Q: Which surface of the target does the binder cover?

A: The target is TusB, a protein from Gammaproteobacteria. The binder, a nanobody, lies along one of its strands and spreads over the neighbouring loops and part of a helix. Every structure and outcome here is a prediction, with no measurement behind it.

Q: The target sequence is: MLHIIKTVSALEDAMPLCSEQDDILLIEDAVYAANSQHNAFSHLKNRSVFVLESDAQARGIANRISPSLTIVNYSGFVELTAKQDKSLTWD

The starting nanobody is: QVQLQESGGGLVQAGGSLRLSCTTSGFSIRSGDMSWFRQAPGEEREFVGEIRWIGGSTRYADSVKGRFTISRDNAKNTFYLQMNSLKTEDTAVYYCARGHYLSADSYSEELYDPWGQGTQVTVSS

Here is the predicted structure of the unmutated complex.
């Protein structure tokens, strides 16, 4: 299952429903959690986490994304979403 | 602490087989492409093959197609390079690497972070 997270607070709401086998995609303001120094980053530890490159670039944090996460461009975003059986979006 | 560690290298006769392992920690093995590269003495690093993050599809350099197979074990955070029908030209240091940038078309070195430290494979005739 894919969880698409749009805000940092939505990440906190989503985590109780995320299994260890689920994928997490950070878009929009949720990309701030991708910095290992951000308080919310602890939710992402040992999780399969993807970050939309364009949203991180727009917010000036693309060079601060933790190496434990994976950066996707638009083609990778399409691939990620198209190959999932189910997805939930959290705002 | 994101880390990759290769093991399983050694000396093998031409025509033989060897299996390399790459043990990972600090990230999900499912969240990026996992690739093998090699570097012969005096050469640039070259792509050997990779396993895609979702679906597990593989692709290989032409020089190793049909002889090398990549697989992974998500439960053990490990992926493998099975090398069969080895040739002296396969002699190199073999590196595993994680795709930090997910791209459908590229295996340039700058798209990978982290890298393992390498394991030597020597194929004698």
């Amino acid at each position: 299952m894919l969880h698409i997270i749009k805000t940092v607070s939505a990440l906190e709401d989503a985590m109780p429903l995320c299994s260890e086998q689920d994928d997490i995609l950070l878009i929009e303001d949720a990309v701030y959690a991708a910095n290992s120094q951000h308080n919310a980053f602890s939710h992402l530890k040992n999780r399969s986490v993807f970050v939309l490159e364009s949203d991180a670039q727009a917010r000036g944090i693309a060079n601060r994304i933790s190496p434990s996460l994976t950066i996707v461009n638009y083609s990778g975003f399409v691939e990620l979403t198209a190959k999932q059986d189910k997805s939930l979006t959290w705002d | 602490q994101v880390q990759l560690q290769e093991s399983g290298g050694g000396l093998v006769q031409a025509g033989g087989s060897l299996r390399l392992s790459c043990t990972t920690s600090g990230f999900s093995i499912r969240s990026g492409d996992m690739s093998w590269f090699r570097q012969a003495p005096g050469e640039e690093r070259e792509f050997v093959g990779e396993i895609r993050w979702i679906g597990g599809s593989t692709r290989y350099a032409d020089s190793v197609k049909g002889r090398f197979t990549i697989s992974r074990d998500n439960a053990k955070n490990t992926f493998y390079l099975q090398m069969n029908s080895l040739k002296t030209e396969d002699t190199a240091v073999y590196y595993c690497a994680r795709g930090h940038y997910l791209s459908a078309d590229s295996y340039s070195e700058e798209l990978y972070d982290p890298w393992g430290q390498g394991t030597q494979v020597t194929v004698s005739s």

Numbering runs sequentially along each chain, with no antibody scheme. How does the S28P mutant bind compared with this start?

A: It is predicted to bind more tightly. In CDR1, Ser28 touches only the target's Ser48, whereas proline also lies against Asn46 and Arg47. The binder's Ser103 gains a hydrogen bond to target Glu79, and its Asp113 meets target Pro67. The proline ring may both fit this target loop and stiffen CDR1. The mutant becomes the running best.

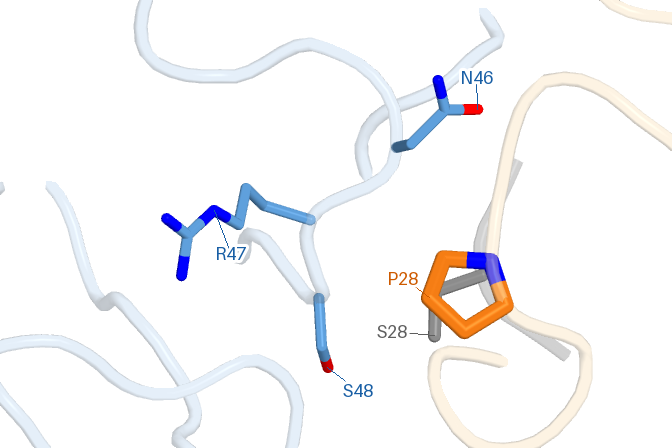
S28P beside target Asn46, Arg47 and Ser48, with the old side chain gray, the new one orange and target residues blue. In every panel, a dashed line is a polar contact in that particular model; the text goes by what most predictions agree on, which may be fewer bonds.

Q: What happens to binding when the binder also carries P114T?

A: It deteriorates in the prediction. Pro114 in CDR3 rests on target Pro67, while threonine finds no lasting contact. The binder's Arg98 loses its hydrogen bond to the backbone of target Ser68, and the new Ser103 and Asp113 contacts disappear. Binder Tyr101 picks up target Glu53 and Asn73, apparently without making up the loss.

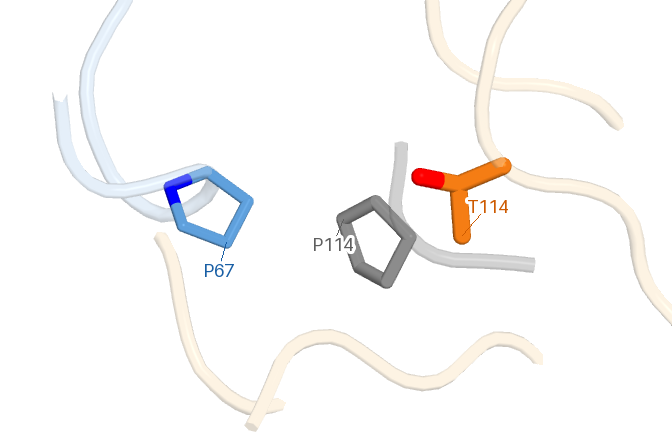
P114T beside target Pro67.

Q: Is binding preserved, improved or reduced following P28Y?

A: Reduced, by prediction. Tyrosine keeps target Arg47 and Ser48 but misses Asn46. The binder's Arg30 loses contacts with target Glu20 and Gln21, and its Arg98 loses the bond to Ser68. A large aromatic ring seems unable to stand in for proline's compact, rigid one.

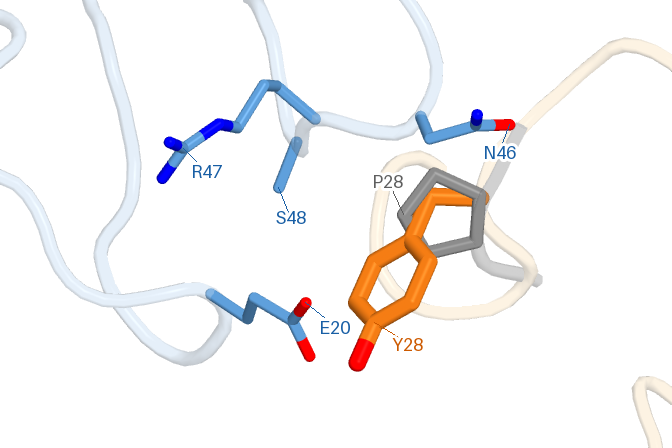
P28Y with target Glu20, Asn46, Arg47 and Ser48.

Q: Verdict on R98Y?

A: Predicted to be strongly detrimental. Arg98 in CDR3 hydrogen-bonds to target Thr70 and to the backbone of Pro67, Ser68 and Leu69. Arginine's tip can donate bonds in several directions, which tyrosine's hydroxyl cannot match. That is the likely cause, though the mutant cannot be placed reliably on the target.

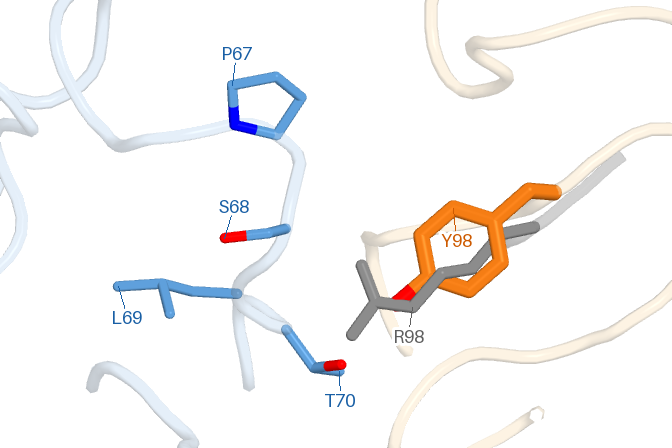
R98Y with target Pro67, Ser68, Leu69 and Thr70.

Q: Suppose I claim that P114W binds better than the running best. Do you agree?

A: I disagree; it is predicted to bind far worse. No trustworthy bound arrangement emerges, so tryptophan's contacts are unknown. It may be too bulky for the place where proline meets target Pro67, and it also removes a backbone constraint from CDR3.

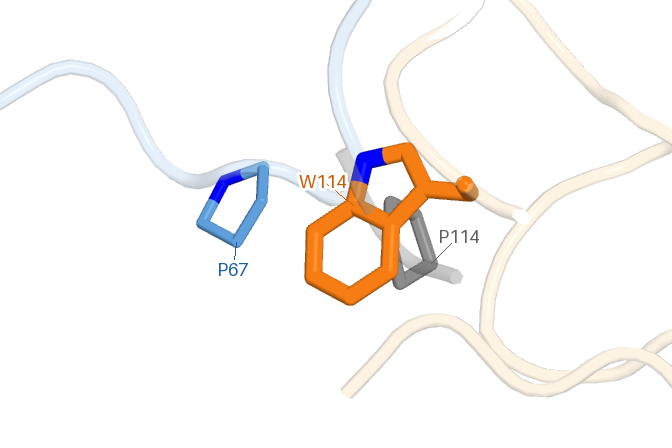
P114W beside target Pro67.

Q: Before I put S31Q on the order sheet, does it hurt binding?

A: Yes, predicted binding suffers. Ser31 in CDR1 touches target Ser48, and its backbone hydrogen-bonds to Thr70. Glutamine keeps Ser48, reaches target Phe50 and bonds to the backbone of Val49 and Ser68. However, the Thr70 bond goes, as does binder Arg98's bond to Ser68. The longer side chain may be displacing better interactions than it adds.

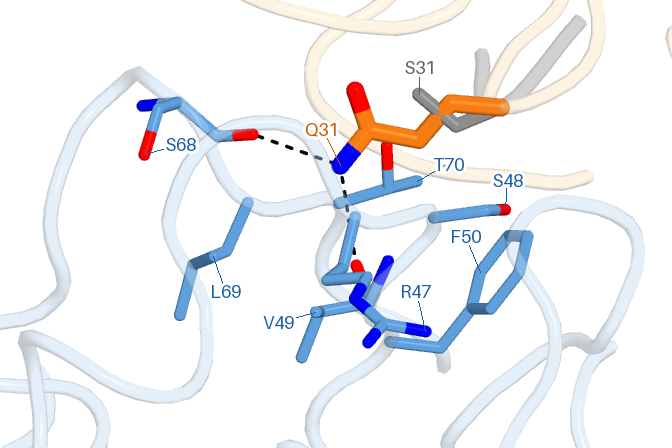
S31Q among target Arg47 to Phe50 and Ser68 to Thr70.

Q: Describe how R98I binds compared with the running best.

A: Much more weakly, according to the prediction, which gives no dependable complex. Isoleucine's short hydrocarbon side chain cannot make arginine's hydrogen bonds to the target stretch from Pro67 to Thr70. Together with the tyrosine result, this suggests that the site needs both reach and hydrogen-bond donors.

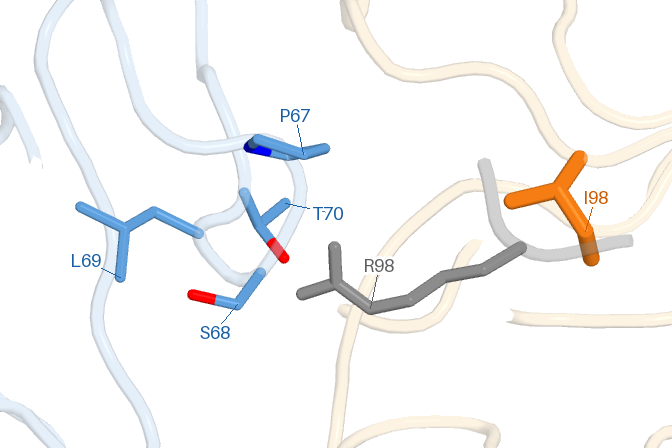
R98I with target Pro67, Ser68, Leu69 and Thr70.

Q: What does P28T do to binding?

A: Binding is expected to deteriorate. Like the original serine, threonine touches only target Ser48, giving up Asn46 and Arg47. The contacts of binder Ser103 and Asp113 that arrived with proline vanish too, so this position may influence how the distant CDR3 sits.

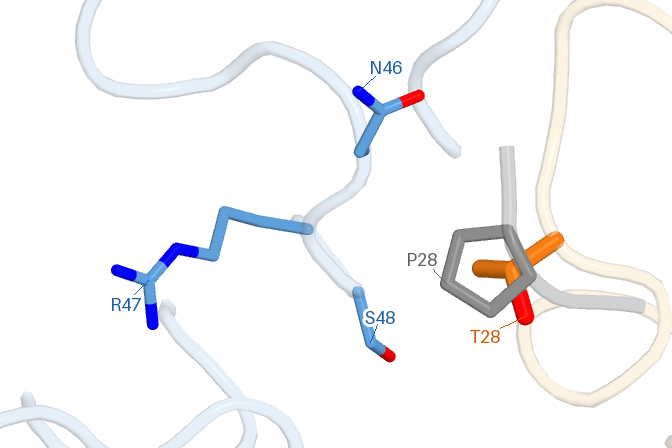
P28T beside target Asn46, Arg47 and Ser48.

Q: Does Y101E preserve, improve or reduce binding?

A: It reduces predicted binding. Tyr101 in CDR3 lies against target Ile71, a hydrophobic partner poorly suited to glutamate. The nearby target Glu53 might also repel the new charge. Both reasons are tentative, since the mutant's position on the target is uncertain.

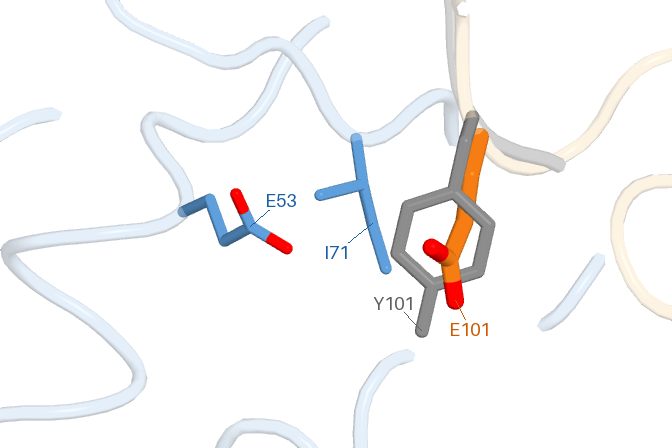
Y101E with target Glu53 and Ile71.

Q: Your verdict on P114L?

A: Detrimental, as computed. Leucine fails to hold proline's contact with target Pro67, and binder Arg98 loses its bonds to the backbone of Ser68 and Leu69, although binder Tyr101 gains target Glu53 and Asn73. With polar, aromatic and aliphatic replacements all falling short, proline's shape and rigidity seem to be what matter.

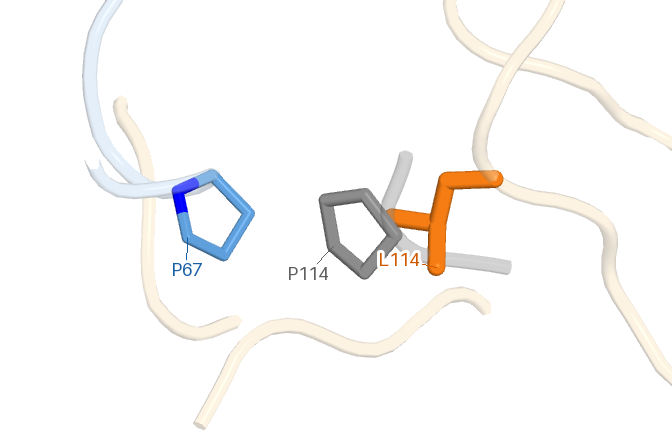
P114L beside target Pro67.

Q: Claim: G32A makes a better binder than the running best, which still carries only S28P. Agree or disagree?

A: Agree, it is predicted to bind better. Glycine and alanine at this CDR1 position both merely graze target Thr70, so direct contact does not explain the gain. Binder Arg98 now nestles against target Ser68 and Leu69, while binder His100 leaves Pro67. The added methyl may steady the binder's loops. G32A joins S28P in the running best.

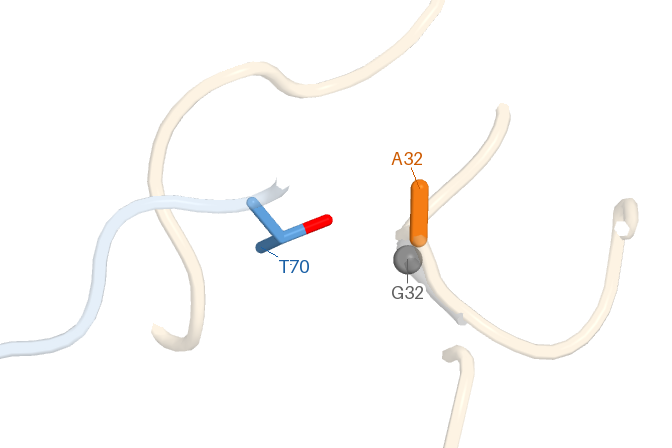
G32A beside target Thr70.

Q: If I add G99S to the order, does binding suffer?

A: Yes, in the prediction it does. Gly99 in CDR3 just brushes target Thr70, and serine makes no stable contact. Binder Trp53 stops packing against target Glu79, while binder Val2 meets Pro67 and the backbone of binder Gly26 bonds to Asn46. These shifts offer no clear cause; perhaps the loop needs glycine's small size or backbone freedom.

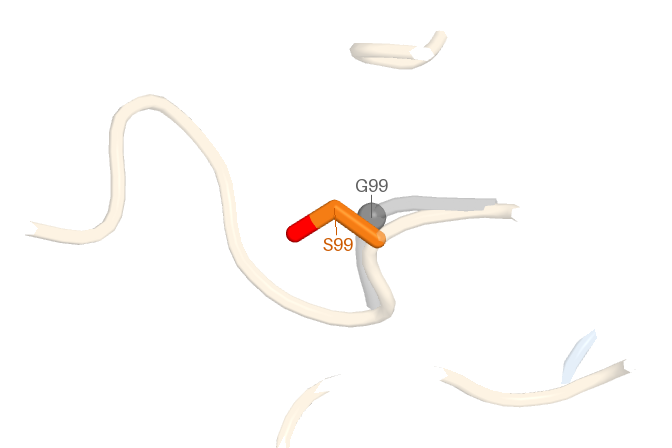
Close-up of G99S in the binder.

Q: How does L102Y bind next to the running best?

A: About equally, as modelled. Leu102 in CDR3 sits against target Phe50, Thr70, Val72 and Gly76. Tyrosine trades Phe50 and Thr70 for packing and a hydrogen bond with Glu79, and the backbone bond to target Ile71 survives. Binder Trp53 loses its packing against Glu79 and Lys83, while binder Arg30 is no longer near that lysine's like charge. Gains and losses plausibly cancel, and leucine stays.

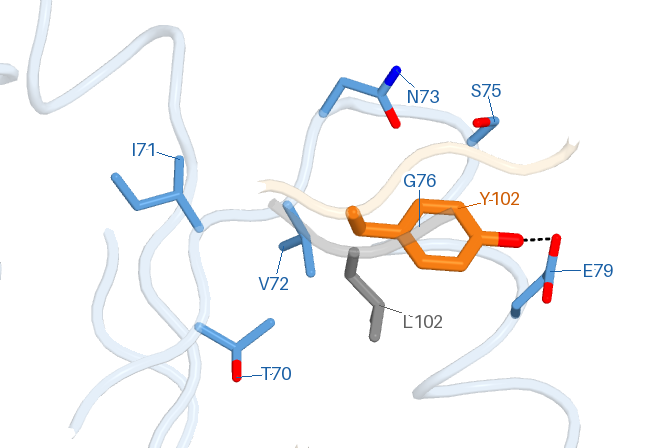
L102Y among target Thr70, Ile71, Val72, Gly76 and Glu79.

Q: What happens when the binder carries W53V?

A: Predicted binding improves. Trp53 in CDR2 contacts target Phe50, Glu79, Leu80 and Lys83 and hydrogen-bonds to Glu79, whereas valine only skims Phe50 and Lys83. Binder Ile54 shifts from Lys83 to Glu79 and binder Leu102 reaches Leu80, though binder Ser103 loses its bond to Glu79. Despite its contacts, tryptophan may keep its neighbours from settling against the target helix. W53V is carried forward with S28P and G32A.

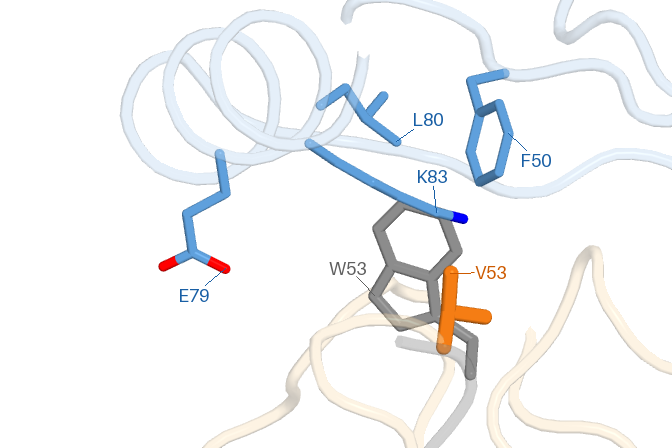
W53V with target Phe50, Glu79, Leu80 and Lys83.

Q: On that background, is binding preserved, improved or reduced by P28H?

A: Greatly reduced, the prediction says. Histidine keeps target Arg47 and Ser48 but loses Asn46. The binder's Val2 moves from target Ser68 to Pro67, and its Arg98 loses both packing and bonding with Ser68. Binder Ser31 gains contacts with target Phe50 and Thr70, which hints that CDR1 settles differently without proline.

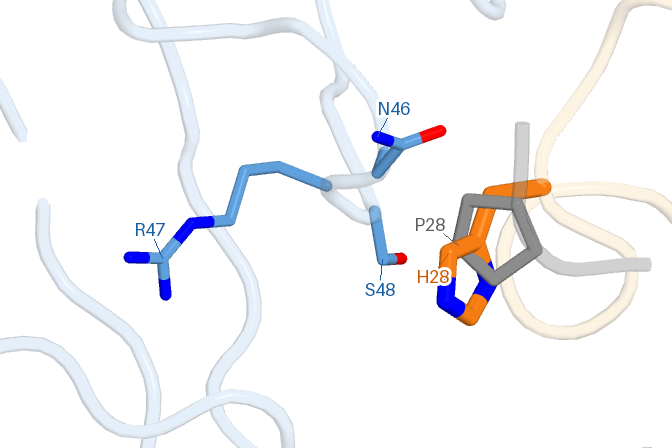
P28H beside target Asn46, Arg47 and Ser48.

Q: And the verdict on P28T, now alongside G32A and W53V?

A: Strongly detrimental in the prediction, a larger setback than before. Threonine touches target Arg47 and Ser48 and even bonds to the Arg47 backbone, but misses Asn46. Binder Arg98 loses its bonds to target Ser68 and Leu69. New packing of binder Ser31 and Val53 against target Phe50 apparently cannot compensate.

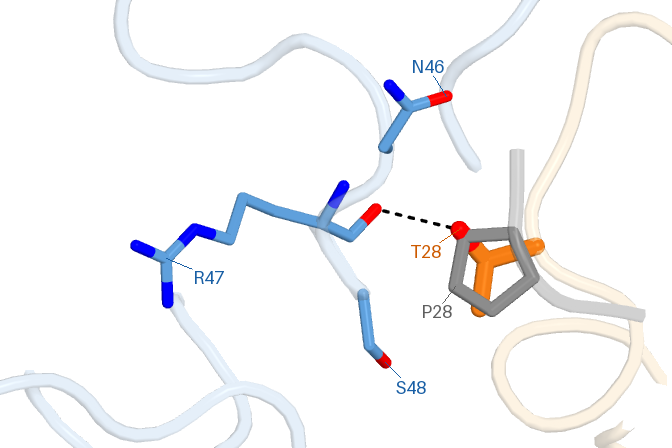
P28T with target Asn46, Arg47 and Ser48.

Q: Claim: P28S, restoring the starting residue, beats the running best. Agree or disagree?

A: Disagree; its computed binding is far worse. Serine retains only target Ser48, and binder Arg98 again loses its bonds to Ser68 and Leu69, although the binder's Val2, Arg30 and Ser31 pick up contacts. Proline, the only residue tried here that packs against target Asn46, may help position the wider interface.

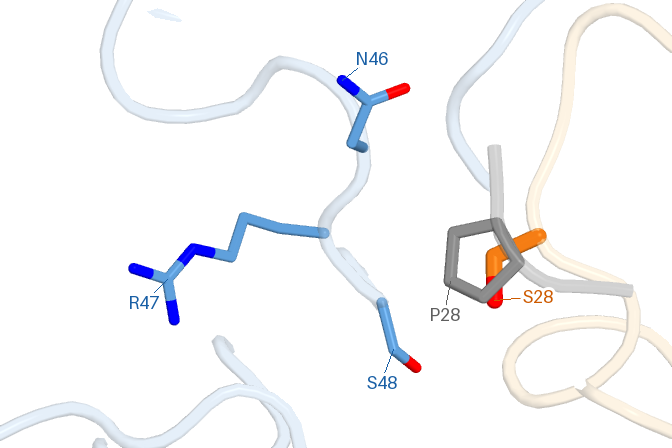
P28S beside target Asn46, Arg47 and Ser48.

Q: Which design is best overall?

A: The one carrying S28P, G32A and W53V. It is predicted to bind far better than the start, and its interface is modelled with confidence.

Its sequence is: QVQLQESGGGLVQAGGSLRLSCTTSGFPIRSADMSWFRQAPGEEREFVGEIRVIGGSTRYADSVKGRFTISRDNAKNTFYLQMNSLKTEDTAVYYCARGHYLSADSYSEELYDPWGQGTQVTVSS

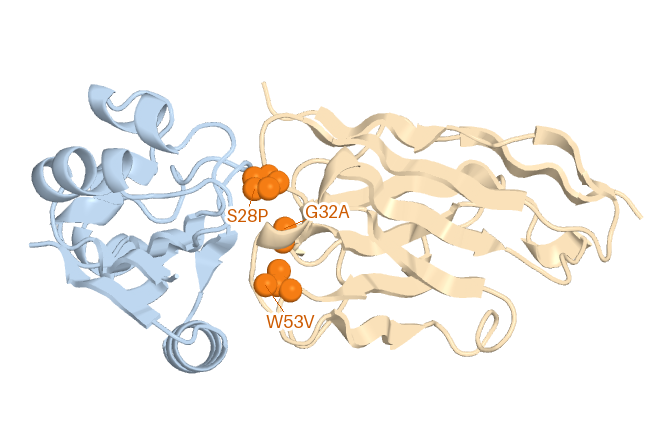
The whole final complex, with the target pale blue, the binder pale orange and the side chains changed by S28P, G32A and W53V as orange spheres.

Q: So what does this target want from a binder?

A: The predictions favor arginine at binder position 98, bonding to the target from Pro67 to Thr70; many poorer mutants lose its bond to Ser68. Further along CDR3, the backbones of His100 and Leu102 pair with target Ile71, while binder Tyr101 covers that residue's side chain. Position 102 accepts leucine or tyrosine.

Around this core, they favor proline at 28 against target Asn46 to Ser48, proline at 114 near target Pro67, and alanine over glycine at 32. Glycine is preferred to serine at 99, and valine to tryptophan at 53. The binder's Arg30 forms a salt bridge with target Asp23, though no substitution tests its worth.

They disfavor replacing Arg98 or either proline, lengthening Ser31 to glutamine, and putting glutamate at 101. On this surface, extra contacts seem to count for little when they disturb the hydrogen bonds already made to the target's backbone.